Our target is the Big-1 domain of YeeJ, an inverse autotransporter adhesin from Escherichia coli O157:H7.

Here is its sequence: QVTLNIPAQQVVTNNSDSVQLTATVKDPSNHPVAGITVNFTMPQDVAANFTLENNGIAITQANGEAHVTLKGKKAGTHTVTATLGNNNASDAQPVTFV

And here is our starting design, a helical minibinder of 86 residues: SEEEKIEELKEELKKYLEEENYEEFRKVLAEKAKELIKEFGLMAVMKVLFSLAEEFAASEEKIEILQKGLKELFEIEEEVKEELNQ

In silico complex, binder last:
């Protein structure tokens, strides 16, 4: 199970302000899972306007969390998706750039 | 063969990962992963790190080293792309 969390802040479209994306991975017994590869993606039609740390790839830590930084230059609310590399489970949440 | 070269990389990285020796781990990446990326592509090498992450998932320090290694691999692949575009 994966849960994507994005801070509620608005991000400036100067490609310098950033927001940290967090994916939390838990097993069926609700325990955090470390060592899972997570792929964060922006919608394909706007992806060129955004920069994801490590091309959106991170590995979950002991607390089950994987983090990447997102920057961009296209205003609006866009859907970010976090997808697990091992089973394709996913979650999606909006992010707002101004 | 690809399998032999990838397994050799994995075993060498695993040695230094078990020792939590990031300095030597990074040297192996800088010297050997670049050649393998040129020959077999970035994904073949990244899968080594993914495999080690699953194997050593219980260790915070080893997972942190692997995350740093992942970042290093993306930097190396950019260098490879620039060399091929010259």
């Amino acid at each position: 199970q994966v849960t994507l969390n994005i801070p509620a802040q608005q991000v400036v479209t100067n490609n310098s302000d950033s927001v940290q994306l967090t994916a939390t991975v838990k097993d069926p017994s609700n325990h955090p899972v470390a060592g899972i590869t997570v792929n964060f993606t922006m919608p394909q039609d706007v992806a060129a306007n955004f920069t994801l740390e490590n091309n959106g790839i991170a590995i979950t830590q002991a607390n089950g969390e994987a983090h990447v930084t997102l920057k961009g230059k296209k205003a609006g609310t866009h859907t970010v998706t976090a997808t697990l590399g091992n089973n394709n489970a996913s979650d999606a949440q909006p992010v707002t750039f101004v | 063969s690809e399998e032999e070269k990838i397994e050799e990389l994995k075993e060498e990285l695993k040695k230094y990962l078990e020792e939590e020796n990031y300095e030597e781990f990074r040297k192996v990446l800088a010297e050997k992963a670049k050649e393998l990326i040129k020959e077999f592509g970035l994904m073949a090498v990244m899968k080594v790190l993914f495999s080690l992450a699953e194997e050593f998932a219980a260790s915070e320090e080893k997972i942190e080293i692997l995350q740093k290694g992942l970042k290093e691999l993306f930097e190396i692949e950019e260098e490879v792309k620039e060399e091929l575009n010259q």

The site is a patch of strands, with target residues G35, T37 and I57 through Q61, bordered by the loop residues A34, N54, N55 and A62. The binder faces it with its third and fourth helices. Every structure and outcome we will see is a computed prediction, untested by experiment.

## Variant 1: I63L

We begin on helix 4, where the binder's I63 rests against the target's Q61, and make the replacement I63L. Against the starting design, predicted binding favors the variant. L63 keeps Q61 and also reaches the target's A34, while the binder's E64 gains a backbone hydrogen bond to Q61. Leucine branches farther from the backbone than isoleucine, which may let the helix settle closer. We carry I63L forward.

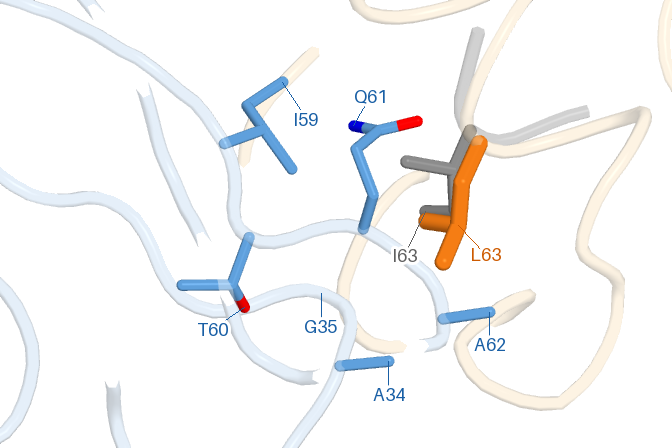
I63L beside target A34, Q61 and A62, with the old side chain in gray, the new one in orange and target residues in blue. Dashes in these pictures mark polar contacts in a single prediction; the text follows the consensus of the predictions, so the two can differ.

## Variant 2: A53S and L70E

Next come A53S and L70E. The binder's A53 lies against target G35 and I59, and its L70 against I57 and I59. This variant seems, in the model, to bind far less strongly than the best design so far. No reliable bound arrangement emerges. Burying a charged glutamate against isoleucines is probably costly, though the polar serine may share the blame.

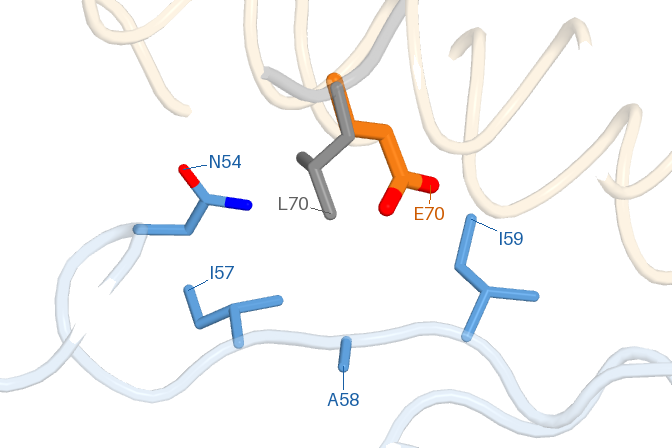
L70E laid onto the earlier design's pose, near target N54, I57 and I59.

## Variant 3: E60M and Q67M

The binder's E60 touches target A62, and its Q67 hydrogen bonds to the backbone of target I59. When we put in E60M and Q67M, predicted affinity falls sharply, and the model cannot place the binder with confidence. Methionine cannot stand in for glutamine's hydrogen bonding amide, a plausible cause, although the replacements come together.

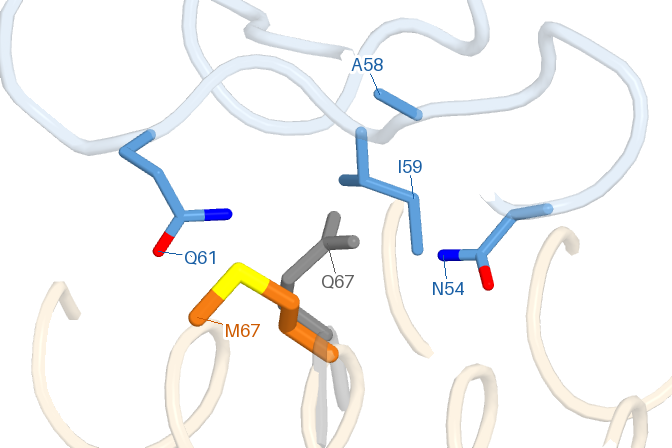
Q67M laid onto the earlier design's pose, near target A58, I59 and Q61.

## Variant 4: E60Q

Now we check E60Q alone, at that same contact with target A62. Computationally, it looks like a wash. Q60 touches Q61 and A62, hydrogen bonding to the former and to the backbone of the latter, but the binder's E64 loses its backbone bond to Q61. The gains and the loss may cancel, and we keep E60.

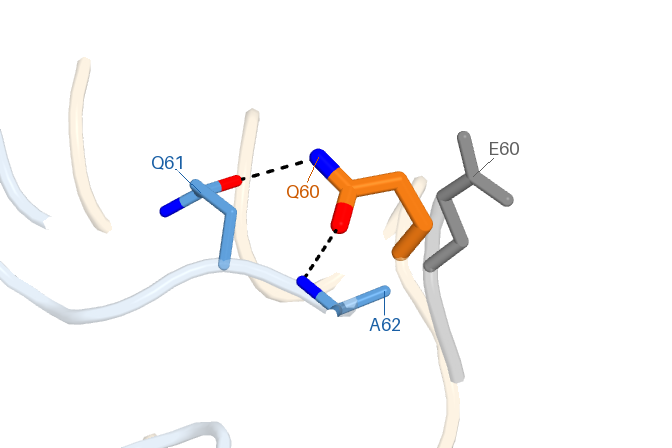
E60Q with target Q61 and A62.

## Variant 5: R26E and E64K

The binder's R26, on helix 2, has no lasting target contact, while E64 makes that backbone bond to Q61. Compare R26E plus E64K with the best design so far, and the predicted advantage goes to the variant. E26 still makes no steady contact and K64 keeps the same bond, so the contacts do not explain the gain. Both replacements go forward.

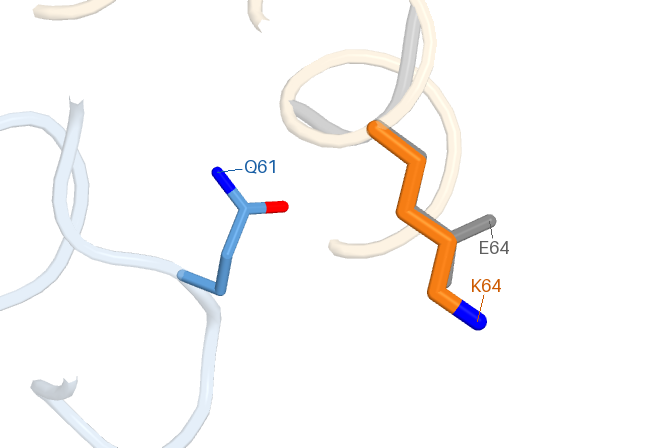
E64K beside target Q61.

## Variant 6: E54I and K64Y

Here we pair E54I with K64Y. The binder's E54 only grazes target G35, and K64 has the backbone bond to Q61. The modelled binding seems weaker than that of the best design so far. Yet I54 still grazes G35, Y64 keeps the bond, and the binder's A57 gains contact with target A34. These contacts leave the decline unexplained, and we keep neither replacement.

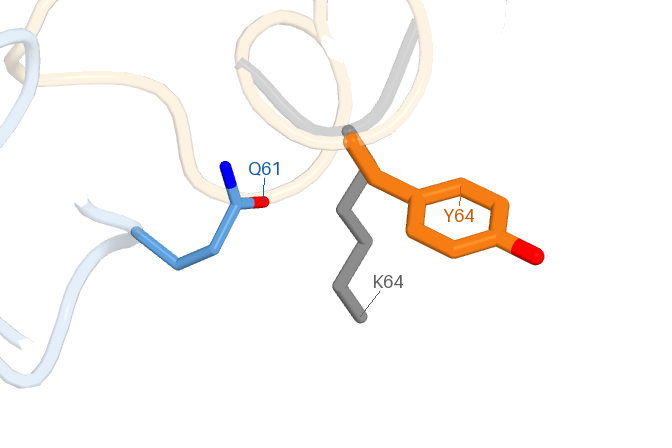
K64Y beside target Q61.

## Variant 7: F50N and E54H

On helix 3, the binder's F50 covers target T37 and I57, and E54 brushes G35. With F50N and E54H, expected affinity drops steeply. N50 hydrogen bonds to T37 but leaves I57, and H54 remains marginal. Elsewhere, the binder's L70 picks up A58 and F74 picks up I57, while L63 loses a backbone bond to Q61. A hydrogen bond is probably poor compensation for nonpolar cover here, though the histidine may matter too.

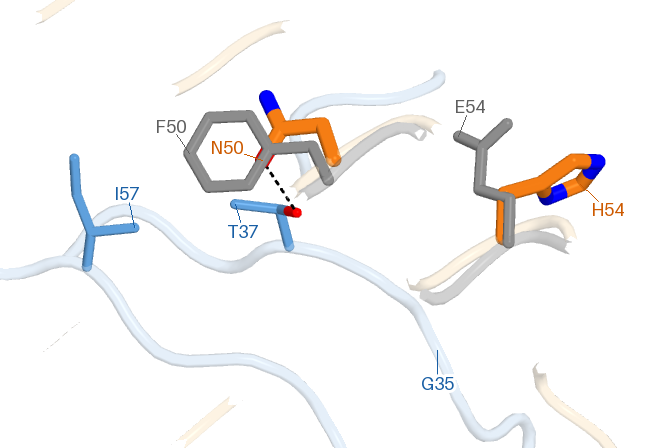
F50N and E54H with target G35, T37 and I57.

## Variant 8: K71R and F74Y

Farther along helix 4, K71 just reaches target N54, and F74 leans on N54 and N55. We try K71R with F74Y, and in silico it looks like a downgrade. R71 forms a salt bridge with the target's E53, and Y74 keeps both asparagine contacts. The contacts offer no clear cause, but notice that a new salt bridge does not guarantee a better design.

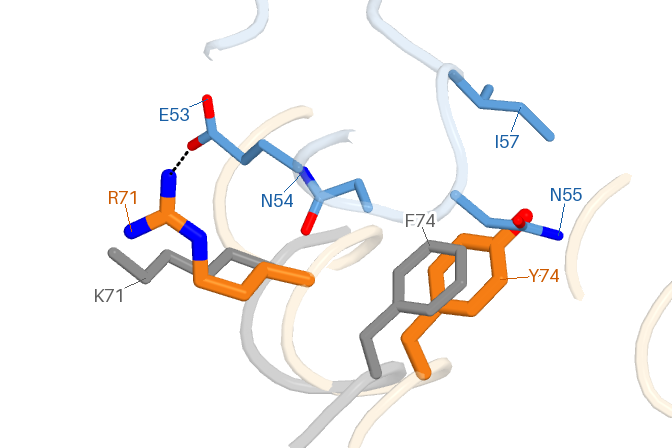
K71R and F74Y with target E53, N54 and N55.

## Variant 9: F50L and L70I

Now take F50L and L70I. The binder's F50 touches target T37 and I57, and its L70 touches I57 and I59. Against the best design so far, the variant has the predicted advantage.

L50 keeps only T37, and I70 sits against N54 and I59. The binder's M43 takes over from M46 at target I57, its A57 meets A34, and its Q67 now nestles against I59. Both replacements stay hydrophobic while changing shape, which may let the helices seat better. We carry them forward together.

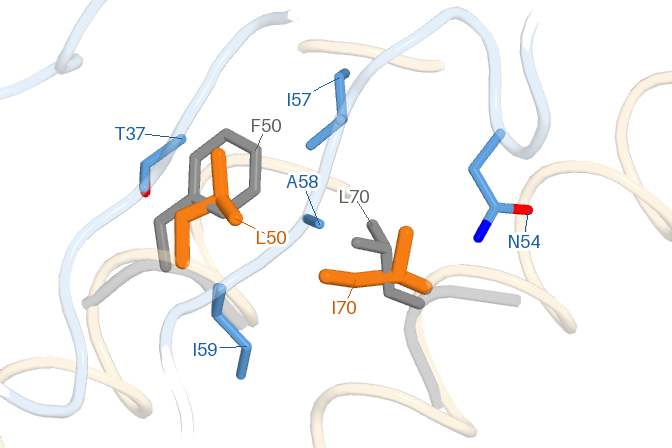
F50L and L70I with target T37, N54, I57 and I59.

## Variant 10: L66F and I70F

The binder's L66 makes glancing contact with target I59, and I70 meets N54 and I59. With L66F and I70F, the variant is predicted to bind much less strongly than the best design so far. There is no trustworthy complex to inspect. Two rings probably crowd the space around I59, so being hydrophobic appears insufficient.

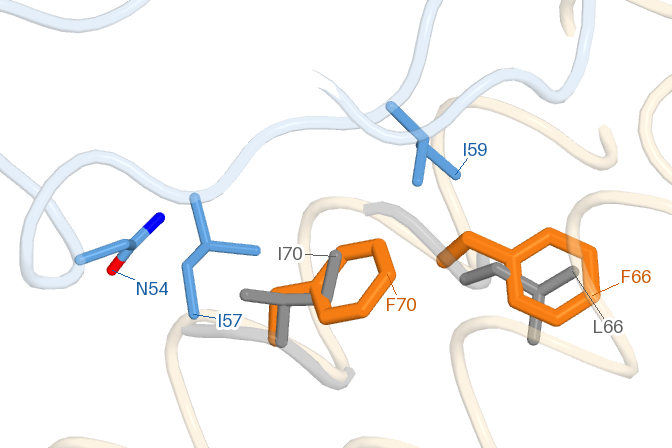
L66F and I70F laid onto the earlier design's pose, near target N54, I57 and I59.

## Variant 11: I6M and L50F

The binder's I6, on helix 1, has no steady target contact, and L50 touches T37. When we introduce I6M and L50F, computed affinity falls. M6 stays out of the interface. F50 regains I57 and the binder's L63 reaches G35, but M43 loses I57 and Q67 no longer nestles against I59. This suggests that leucine at 50 lets its neighbors fit better, although I6M clouds the comparison.

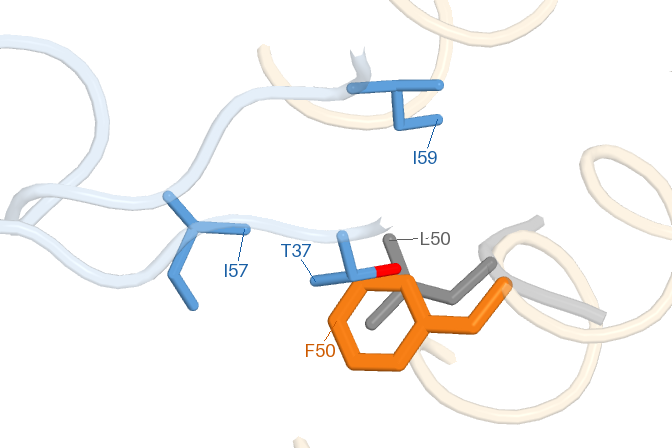
L50F with target T37, I57 and I59.

## Variant 12: E20D

E20 sits in a binder loop, with no lasting hold on the target. Checked computationally, E20D looks like a draw. D20 makes no steady contact either, and shortening a side chain here while keeping its charge presumably changes little. We keep E20.

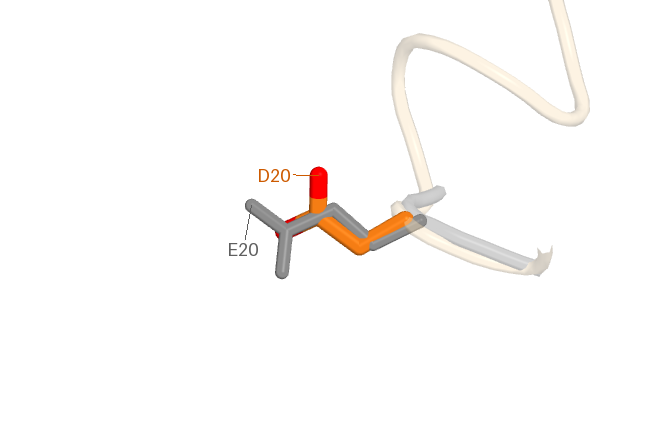
E20D, with no target residue close enough to draw.

## Variant 13: Q67W and F74N

The binder's Q67 touches target A58 and I59 and bonds to the I59 backbone, while F74 now spans N54, N55 and I57. For Q67W plus F74N, the best design so far has a large predicted advantage. The variant finds no dependable placement. Tryptophan probably cannot reproduce glutamine's fit and bond, and asparagine gives up a broad nonpolar face; either could be responsible.

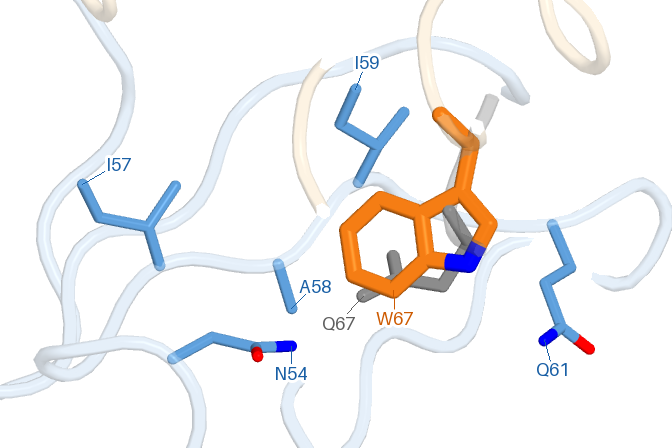
Q67W with target A58, I59 and Q61.

## Variant 14: L9F and E35D

Neither the binder's L9, on helix 1, nor its E35, on helix 2, touches the target steadily. With L9F and E35D, the variant seems, by prediction, to bind about as strongly as the best design so far. Both new residues also stay out of the interface, which likely explains the tie. Neither is retained.

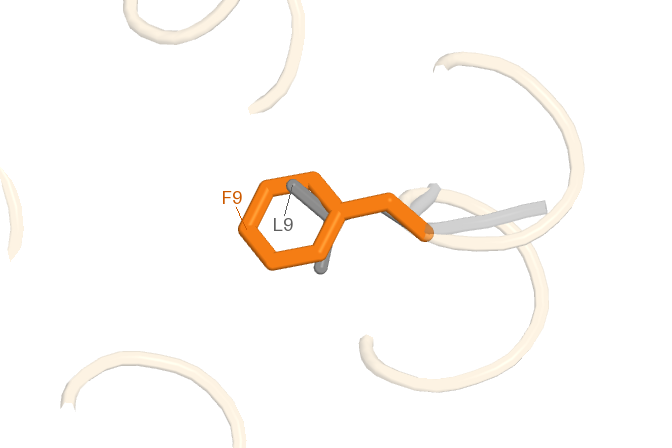
L9F, with no target residue close enough to draw.

## Variant 15: F74Q

Now F74Q comes alone, replacing the ring that lies across target N54, N55 and I57. Predicted affinity goes down. Q74 keeps both asparagines and adds a hydrogen bond to N55, but loses I57. Because this replacement is isolated, we can infer that the ring's nonpolar contact is worth more than the new bond.

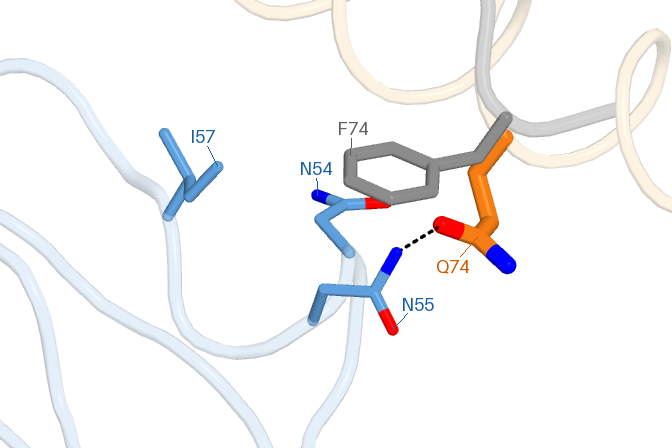
F74Q with target N54, N55 and I57.

## Variant 16: E54F and E60K

The binder's E54 skims target G35, and its E60 touches A62. We check E54F with E60K, and the model shows a major downgrade, with no convincing bound arrangement. The ring may crowd the target, or the charge reversal may be unfavorable. Glutamine was tolerated at 60, so negative charge there does not appear essential.

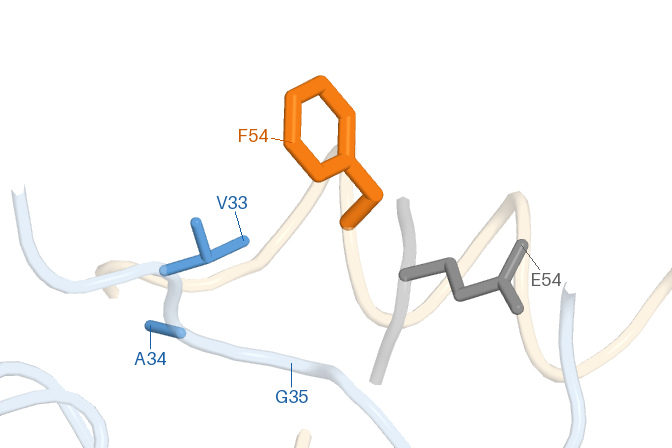
E54F near target V33, A34 and G35.

## Variant 17: L63Y and F74R

The binder's L63 rests on target Q61, and F74 on N54, N55 and I57. Set L63Y plus F74R against the best design so far, and predicted binding is far poorer. The model cannot settle on a complex. Tyrosine may be too bulky where leucine fits, and arginine brings charge beside the hydrophobic I57.

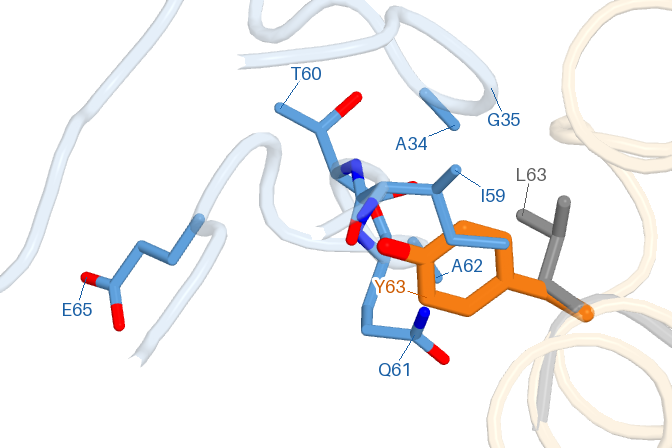
L63Y laid onto the earlier design's pose, near target A34, Q61 and A62.

## Variant 18: I70R and F74P

Here the replacements are I70R and F74P. The binder's I70 contacts target N54 and I59, and F74 contacts N54, N55 and I57. This variant is expected to bind much more weakly than the best design so far, and its placement is uncertain. Arginine would put charge against I59, while proline removes the aromatic ring and probably distorts helix 4.

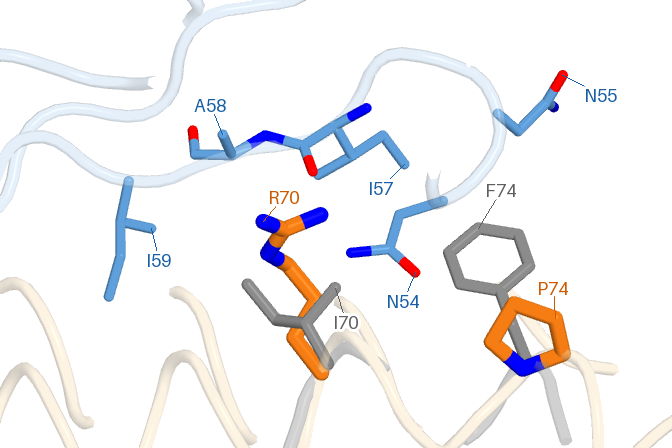
I70R and F74P laid onto the earlier design's pose, near target N54, I57 and I59.

## What this target wants

The best design overall is variant 9, carrying R26E, F50L, I63L, E64K and L70I. It is predicted to bind far better than the start, with a confidently modelled interface.

Its sequence is: SEEEKIEELKEELKKYLEEENYEEFEKVLAEKAKELIKEFGLMAVMKVLLSLAEEFAASEEKLKILQKGIKELFEIEEEVKEELNQ

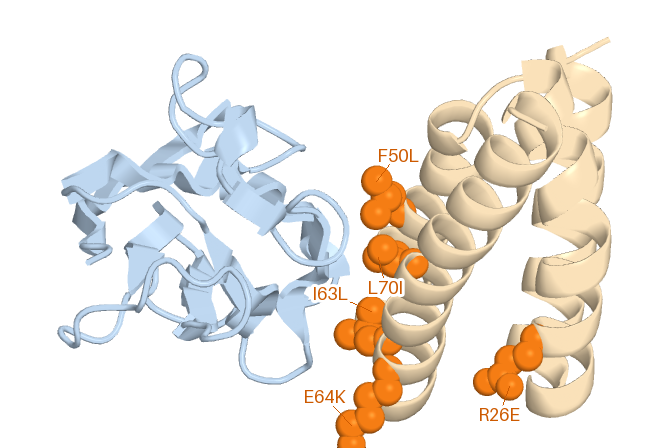
The final complex, with the target in pale blue, the binder in pale orange and side chains that differ from the start as orange spheres.

The predictions favor closely fitted nonpolar side chains over the target's strands. On the binder's helix 3, that means methionine at 43 against I57, leucine at 50 against T37, and a small alanine at 53 against G35 and I59, followed by the loop's alanine 57 against A34. On helix 4, they favor leucine at 63 against Q61, isoleucine at 70 against N54 and I59, and phenylalanine at 74 across N54, N55 and I57.

Among the binder's polar positions, they favor glutamine at 67, bonded to the target's I59 backbone, and lysine at 64, with its backbone bond to Q61. Glutamate and glutamine serve about equally at 60, beside A62.

They argue against charge at binder positions 70 and 74, rings at 63, 66, 67 and 70, and trading nonpolar contact for a hydrogen bond at 50 or 74. Most of those warnings come from paired replacements, so individual blame is uncertain. The clearest single lessons from the predictions are leucine over isoleucine at 63, and phenylalanine over glutamine at 74.